The site considered here, on a STAS domain-containing protein from Spongiactinospora, sets acidic side chains among exposed hydrophobic ones. A binder has to cover the nonpolar surface without stripping the neighboring carboxylates of water and leaving them unpartnered. Every structure and outcome below is a prediction, and none rests on a binding measurement.

Target sequence: MTEHPSDHAPRRMYGGPFLTVRLDHRDTIRSVLAVDGELDVATAPLLVSAMSKVATGGRRHLTVETGGLVFCDVAGARGLLAGQQRLADRGLTMELANVPGTVRRTLDLTGLLNSFRLVPD

Starting nanobody (VHH) sequence: EVQLVESGGGLVQTGGSLRLSCTASGSISFSYSAGWYRQVPGTQYELVAGISRLGRIKYEDSVKGRFTISRDNAKNTLYLQMNSLKPEDTGMYYCAGPSVKKFGLSWGQGTQVTVSS

The predicted pose of the binder on its target:
Amino acid sequence: MTEHPSDHAPRRMYGGPFLTVRLDHRDTIRSVLAVDGELDVATAPLLVSAMSKVATGGRRHLTVETGGLVFCDVAGARGLLAGQQRLADRGLTMELANVPGTVRRTLDLTGLLNSFRLVPD
Amino acid sequence: EVQLVESGGGLVQTGGSLRLSCTASGSISFSYSAGWYRQVPGTQYELVAGISRLGRIKYEDSVKGRFTISRDNAKNTLYLQMNSLKPEDTGMYYCAGPSVKKFGLSWGQGTQVTVSS
Repeated sequence: MTEHPSDHAPRRMYGGPFLTVRLDHRDTIRSVLAVDGELDVATAPLLVSAMSKVATGGRRHLTVETGGLVFCDVAGARGLLAGQQRLADRGLTMELANVPGTVRRTLDLTGLLNSFRLVPD
Repeated sequence: EVQLVESGGGLVQTGGSLRLSCTASGSISFSYSAGWYRQVPGTQYELVAGISRLGRIKYEDSVKGRFTISRDNAKNTLYLQMNSLKPEDTGMYYCAGPSVKKFGLSWGQGTQVTVSS
């Protein structure tokens, strides 16, 4: 790559080792985005980018599988909310699956818990 | 504008050592996830070493045992100690860290590492 990485770098190049996202198209209507690792200001852009791909892919529903998150701070929680808003702007719905207790506490403390549909672990 | 400045590159013989440094200013903080990347001629960028906010460290397989990433939060500086260098390590090395003011990664200008036979 002959260009400065910050202008064109895939978010995976920076956040990949500490946040992994894997997109799985469950069927023609639903996608699952599995998220593992640390969600913070450094890695949230990777998550938002992956969610944006769902918004352009023709599916109507996204499940974000969060059971693998070991850390989420305020910036991470805001990244989830921003991604949800982008999906909603295009008529898609989103849910969070298997939210770990530490992540749930962050969502609660930031006032964002009720902004998400949480599904059973 | 906020800058990341890499230094410490150069020409070294096989088996030699180099220590790369990267100093961040302004809105960039290495207390979050940060890392060193390289582009070997004719290849894509690859992660060389990363250090997370929680202090977890990951290395590219070919550098494990030879390279050590570290940081000094007081100096807002990220380091890469490179020992037992091989010609295959030749490339442009970049540091990367998040900016609290803009979405995405900020990257340095790069420092050249050349390992001769």

Numbering runs sequentially along each chain and follows no antibody scheme. At the start, the binder's CDR2 covers target P17, F18 and F71 and forms salt bridges to target E38 and D73. CDR1 meets target V41, CDR3 lies along the target between V41 and V48, and framework residues reach the N-terminal segment, including M13 and Y14. All mutations are in the binder, and each mutant is made from and compared with the running best, initially the starting design.

R56Y+P98L ranks lower than the starting design. R56 in CDR2 lies against target F18 and forms a salt bridge with E38, while P98 in CDR3 rests on target V41 and A42. The mutant cannot be placed on the target with confidence, so its contacts are unknown. Tyrosine gives up the positive charge and leucine needs more room than proline; either could be responsible.

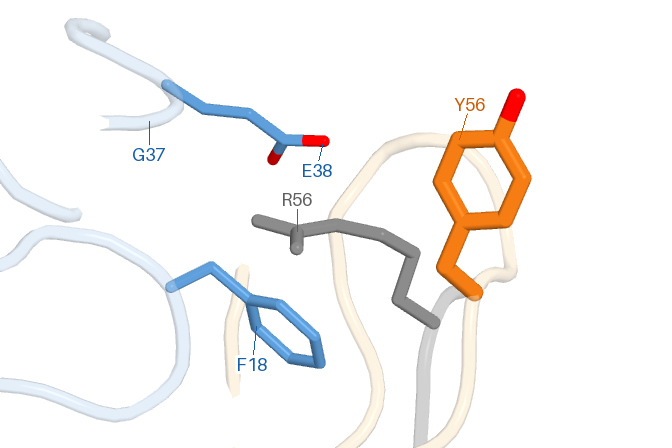
R56Y with target F18, G37 and E38; in all close-ups the old side chain is gray, the new one orange and the target blue. Here and below, any dashes link polar atoms that lie close in one sampled model; a bond that most other predictions lack is treated as absent in the text.

G97R is computed to be unfavorable. G97, at the base of CDR3, has no persistent contact with the target, and the arginine mutant yields no reliable complex. A position that makes no contact is not necessarily free: a long, charged side chain may crowd the loop or the nearby target Y14.

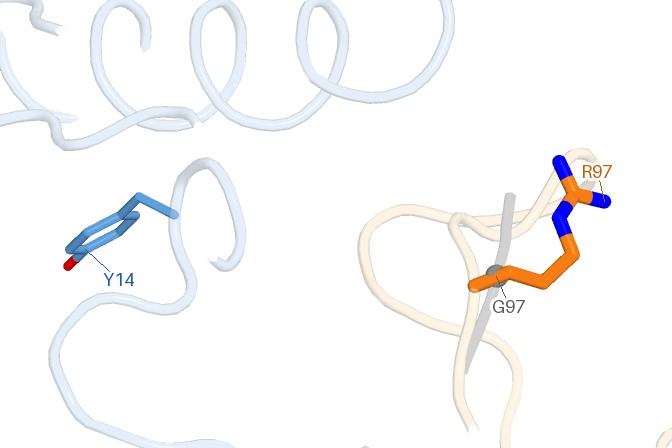
G97R with target Y14.

With A34R, the nanobody is less likely to bind, by the model. A34 in CDR1 also lacks a steady partner on the target, and its replacement leaves the binding geometry uncertain. The contacts offer no explanation, although a space that suits a methyl group may not accommodate arginine.

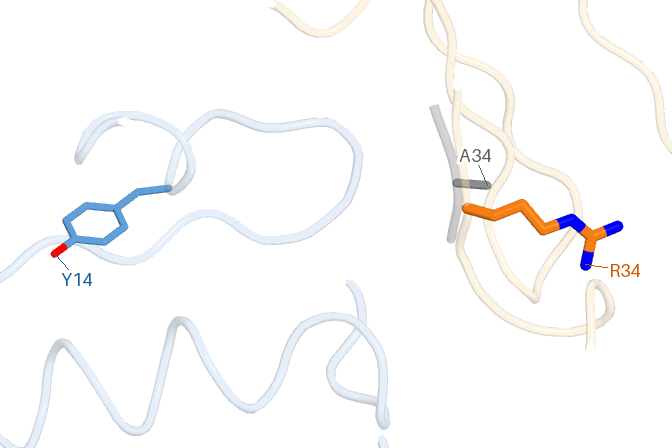
A34R with target Y14.

G97M scores below the starting design. Methionine puts a flexible, uncharged chain where glycine makes no lasting contact, and again no dependable complex emerges. Since arginine and methionine fare alike, size or the loss of glycine's backbone freedom is a more plausible cause than charge.

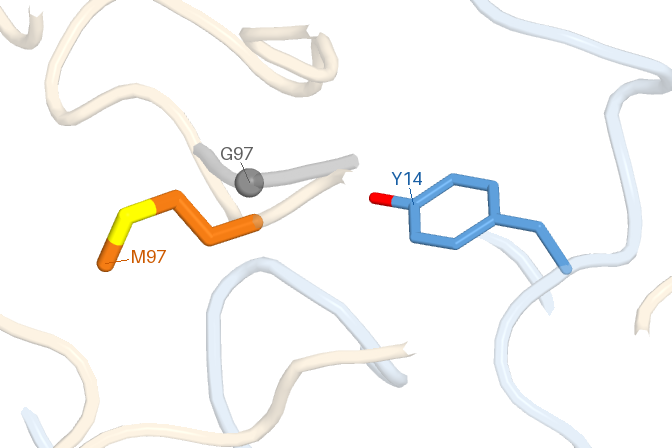
G97M with target Y14.

The calculation disfavors Y32W. Y32 in CDR1 leans on target V41, whereas W32 cannot be confidently located. Tryptophan keeps an aromatic face, but its larger ring system and lack of a hydroxyl may be a poor match for a spot beside target D40 and D73.

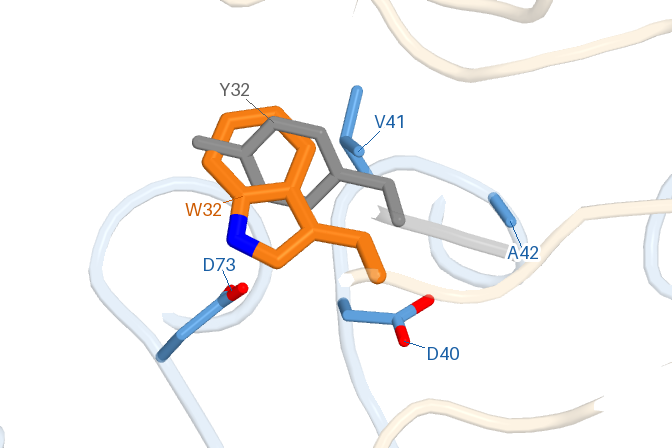
Y32W with target D40, V41, A42 and D73.

R53L+S106T ranks lower. R53 in CDR2 lies across target F71 and pairs with D73, while S106 in CDR3 makes no sustained contact. The mutant's position on the target is unresolved. Leucine could suit F71 but has nothing to offer the surrounding acids, which is a possible cause, though the threonine is not tested separately.

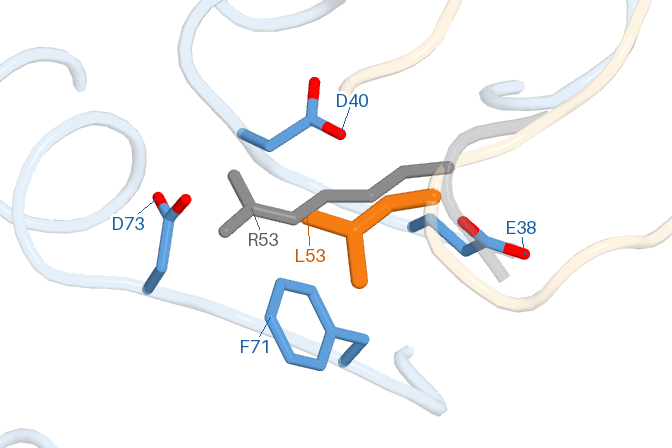
R53L with target E38, D40, F71 and D73.

P98G is computed to be strongly favorable and becomes the running best. Where proline presses on target V41 and A42, glycine only grazes them. The new contacts arise elsewhere, as backbone hydrogen bonds from binder S33 to target D40 and from binder R53 to target E38. Removing the rigid ring probably lets CDR1 and CDR2 settle against the acidic loop, so that giving up a local hydrophobic contact improves the fit overall.

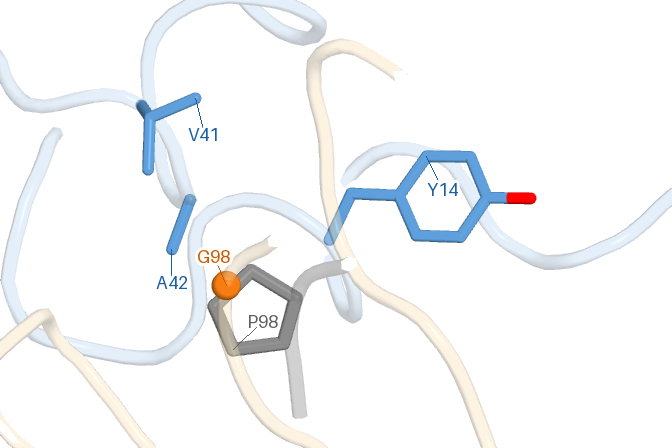
P98G with target Y14, V41 and A42.

L54V+I57P scores far below the running best. L54 in CDR2 makes a backbone hydrogen bond to target E38 and fits against E38 and F71, while I57 has no regular partner. No trustworthy complex is obtained. Valine shortens the reach toward F71, and proline removes a backbone NH and constrains the loop, so both could disturb CDR2.

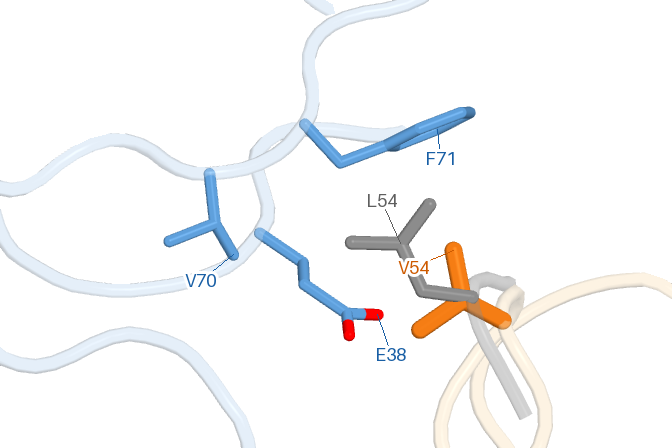
L54V with target E38, V70 and F71.

I57L+K58W is favored by the calculation, and both mutations join P98G in the running best. L57 now brushes target F18, and W58 covers the same target P17 and F18 as the lysine it replaces. A broad indole suits proline and phenylalanine rings better than a flexible, charged chain does. That is a reasonable source of the gain, but the leucine's share cannot be separated.

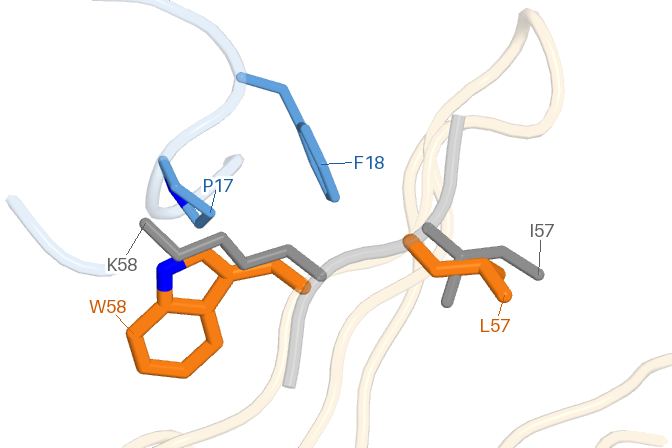
I57L+K58W with target P17 and F18.

Y32F+S33N is much less likely to bind, by the model. In the running best, Y32 contacts target D40 and V41, and S33 hydrogen bonds to D40 through both backbone and side chain. The mutant has no well-defined placement. It loses the hydroxyl from each of these CDR1 residues, and the larger asparagine may be unable to reproduce serine's close approach to the carboxylate.

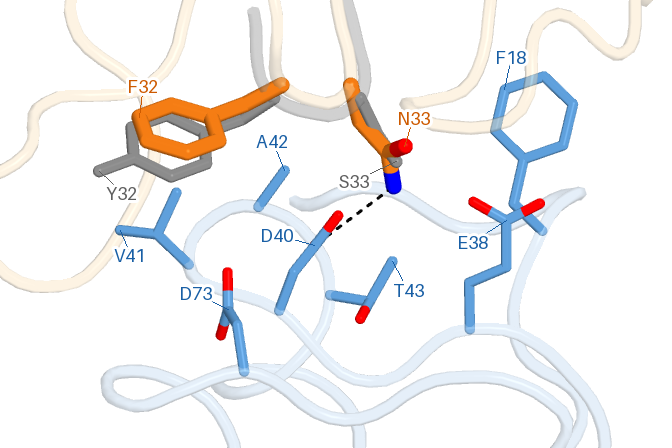
Y32F+S33N with target F18, E38, D40, V41, A42, T43 and D73.

Y32H+L57D ranks far lower. H32 keeps the contact with target V41 but loses that with D40, D57 skims target F18 as leucine does, and the binder shifts on the target. The smaller histidine ring may fail to span both of tyrosine's partners, and aspartate brings a negative charge to a hydrophobic patch on an already acidic site.

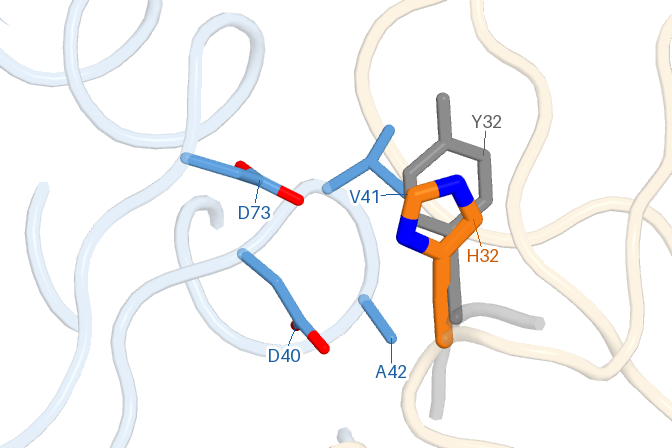
Y32H with target D40, V41, A42 and D73.

I51L+R56V is strongly disfavored by the calculation. I51 in CDR2 has only a marginal contact with target F18, whereas R56 rests on F18 and pairs with E38. The mutant's contacts cannot be assigned reliably. As with R56Y, the charge facing E38 is removed, which suggests that the salt bridge matters, although both mutants carry a second mutation.

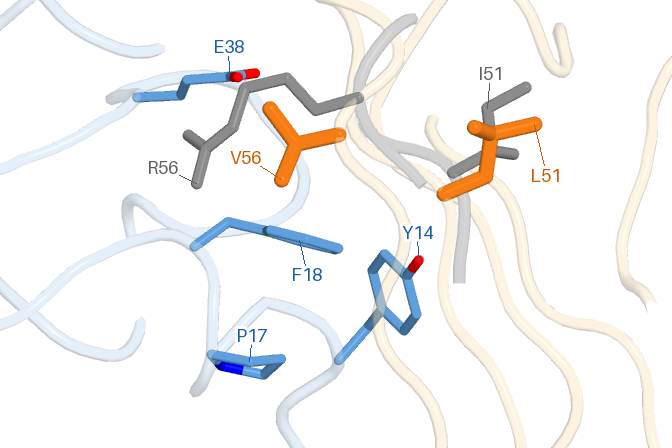
I51L+R56V with target Y14, P17, F18 and E38.

S52Y+G104V scores far below the running best. S52 in CDR2 sits against target F18 and hydrogen bonds to E38, while G104 in CDR3 passes lightly over target V41, A42 and P45. The model finds no convincing arrangement for the mutant. Both mutations add bulk where small residues lie near the target, making steric crowding a likely explanation.

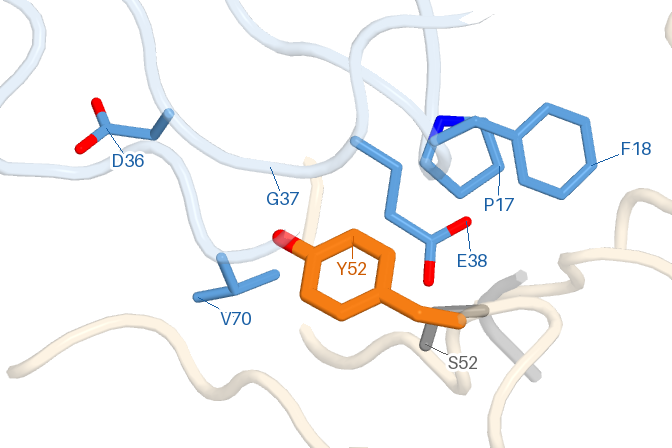
S52Y with target P17, F18, D36, G37, E38 and V70.

S52D+R53F is computed to be highly unfavorable. Before mutation, S52 hydrogen bonds to target E38, and R53 combines a backbone bond to E38 with contacts to target F71 and D73. Afterward, the complex is too uncertain to interpret. Aspartate would place like charges together at E38, and phenylalanine would remove a polar side chain from the same acidic region.

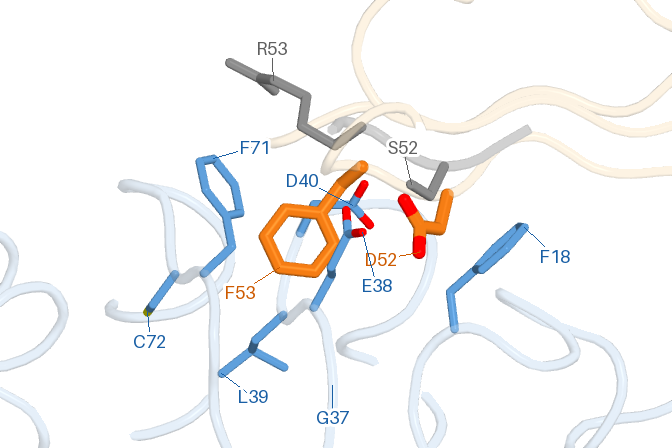
S52D+R53F, laid onto the earlier design's pose, with target F18, G37, E38, L39, D40, F71 and C72.

L57V+V100F ranks much lower. V57 keeps leucine's faint contact with target F18, but F100 in CDR3 loses valine's light touch on target V41. The binder shifts, with its R56 gaining close contact with target E38 and its Y32 parting from target D40. The larger ring may displace the loops without finding a partner of its own, though V57 could also contribute.

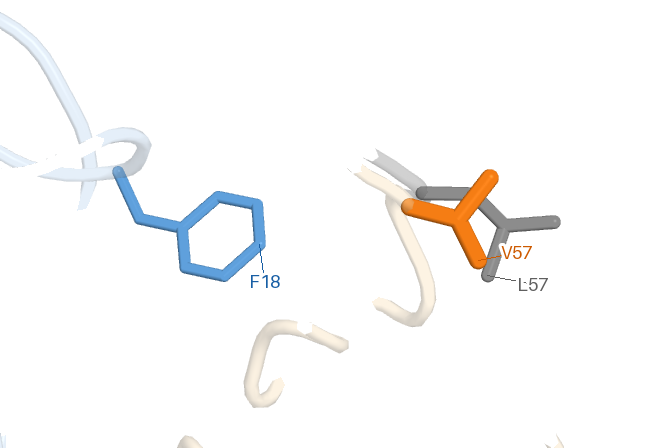
L57V with target F18.

By the model, L54M+F103L is less likely to bind. M54 retains leucine's contacts with target E38 and F71 and adds V70. In CDR3, F103 spans target A44, P45, V48 and G79, whereas L103 keeps A44 and P45, gains V41 and no longer reaches V48 or G79. Binder Y45 picks up target H8, while binder Y32 loses target D40. Poorer filling of the helical surface around position 103 may outweigh the added contacts.

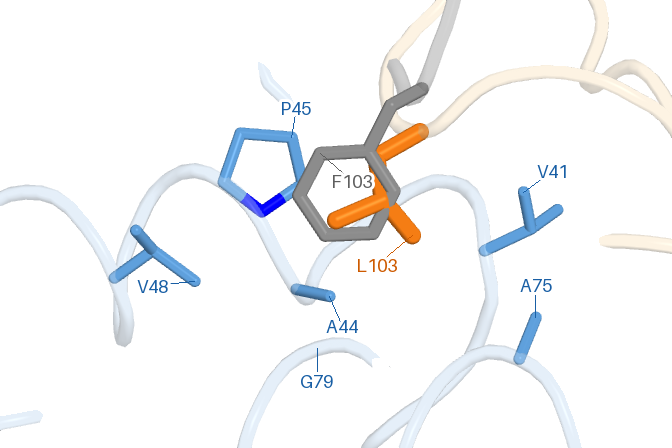
F103L with target V41, A44, P45, V48, A75 and G79.

A34S+R53S scores above the running best, and both mutations are carried forward. S34 makes a glancing contact with target F18. S53 gives up the salt bridge with target D73, keeps the backbone bond to E38 and the contact with F71, and adds a hydrogen bond to D40. The salt bridge is therefore dispensable in this background. Taken with the leucine and phenylalanine mutants, this suggests that position 53 needs a hydrogen-bond donor more than a charge, although none of these mutations is tested alone.

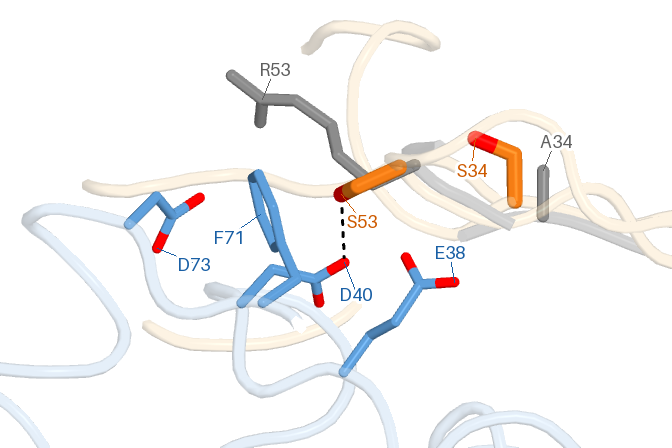
A34S+R53S with target E38, D40, F71 and D73.

L54F is computed to be strongly unfavorable. F54 preserves the backbone bond and side-chain contact with target E38 but loses target F71, while binder S53 gains a close contact with target D40. An aromatic pairing with F71 might seem attractive, yet the rigid ring apparently cannot occupy the place that leucine fills. As a single mutation, this shows that shape matters here beyond hydrophobicity.

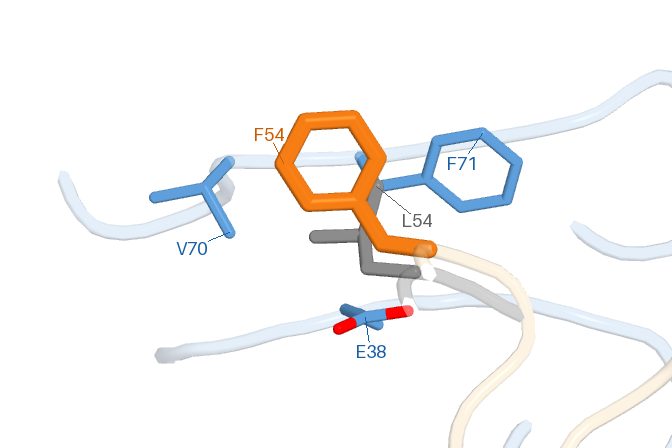
L54F with target E38, V70 and F71.

The calculation strongly disfavors S52L+G98V. S52 contacts target F18 and hydrogen bonds to E38, G98 lies just within reach of target V41, and the mutant gives no credible complex. Leucine cannot supply serine's hydrogen bond, and valine restores bulk where replacing proline with glycine is favorable. Either could account for the decline.

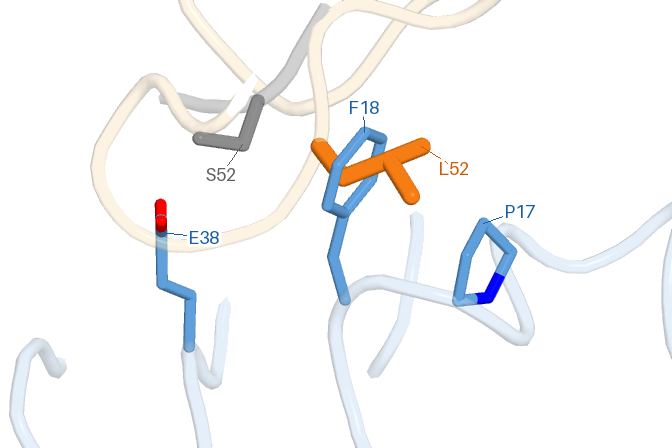
S52L, laid onto the earlier design's pose, with target P17, F18 and E38.

The best design overall is A34S+R53S+I57L+K58W+P98G. It ranks far higher than the starting nanobody, and its interface is predicted with confidence.

Final sequence: EVQLVESGGGLVQTGGSLRLSCTASGSISFSYSSGWYRQVPGTQYELVAGISSLGRLWYEDSVKGRFTISRDNAKNTLYLQMNSLKPEDTGMYYCAGGSVKKFGLSWGQGTQVTVSS

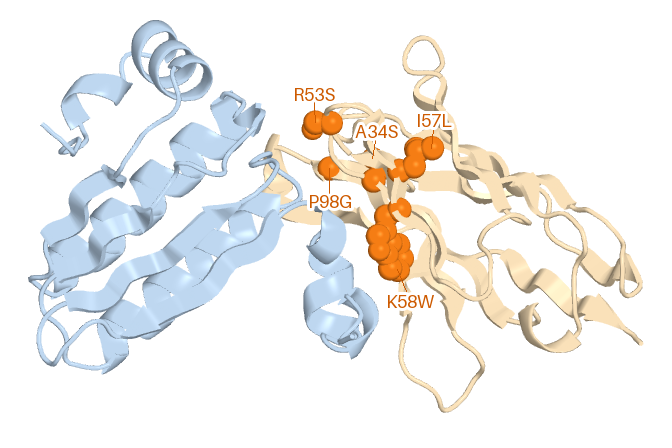
The whole final complex, with the target pale blue, the binder pale orange and the side chains that differ from the start as orange spheres.

For this target, the predictions favor close hydrogen bonding to the acidic loop, flanked by well-fitted hydrophobic contacts. Target E38 and D40 are served by the small hydroxyl side chains of binder S33, S52 and S53, by the backbone at 33, 53 and 54, and by the positive charge of R56. Around them, the favored binder residues are tyrosine at 32 against target D40 and V41, leucine at 54 against F71, tryptophan at 58 over P17 and F18, valine at 100 against V41, and phenylalanine at 103 on A44, P45, V48 and G79. Binder Y37, L47, L105 and W107 complete the interface around target M13, Y14 and P17. Glycine at 98 is the only gain traceable to a single mutation, and it appears to work by allowing the loops a closer approach.

The single mutants argue against long side chains at 97, arginine at 34, tryptophan at 32 and phenylalanine at 54. Less directly, the paired mutants argue against bulk at 52, 98, 100 and 104, negative charge at 52 or 57, nonpolar side chains at 53, and loss of the arginine at 56.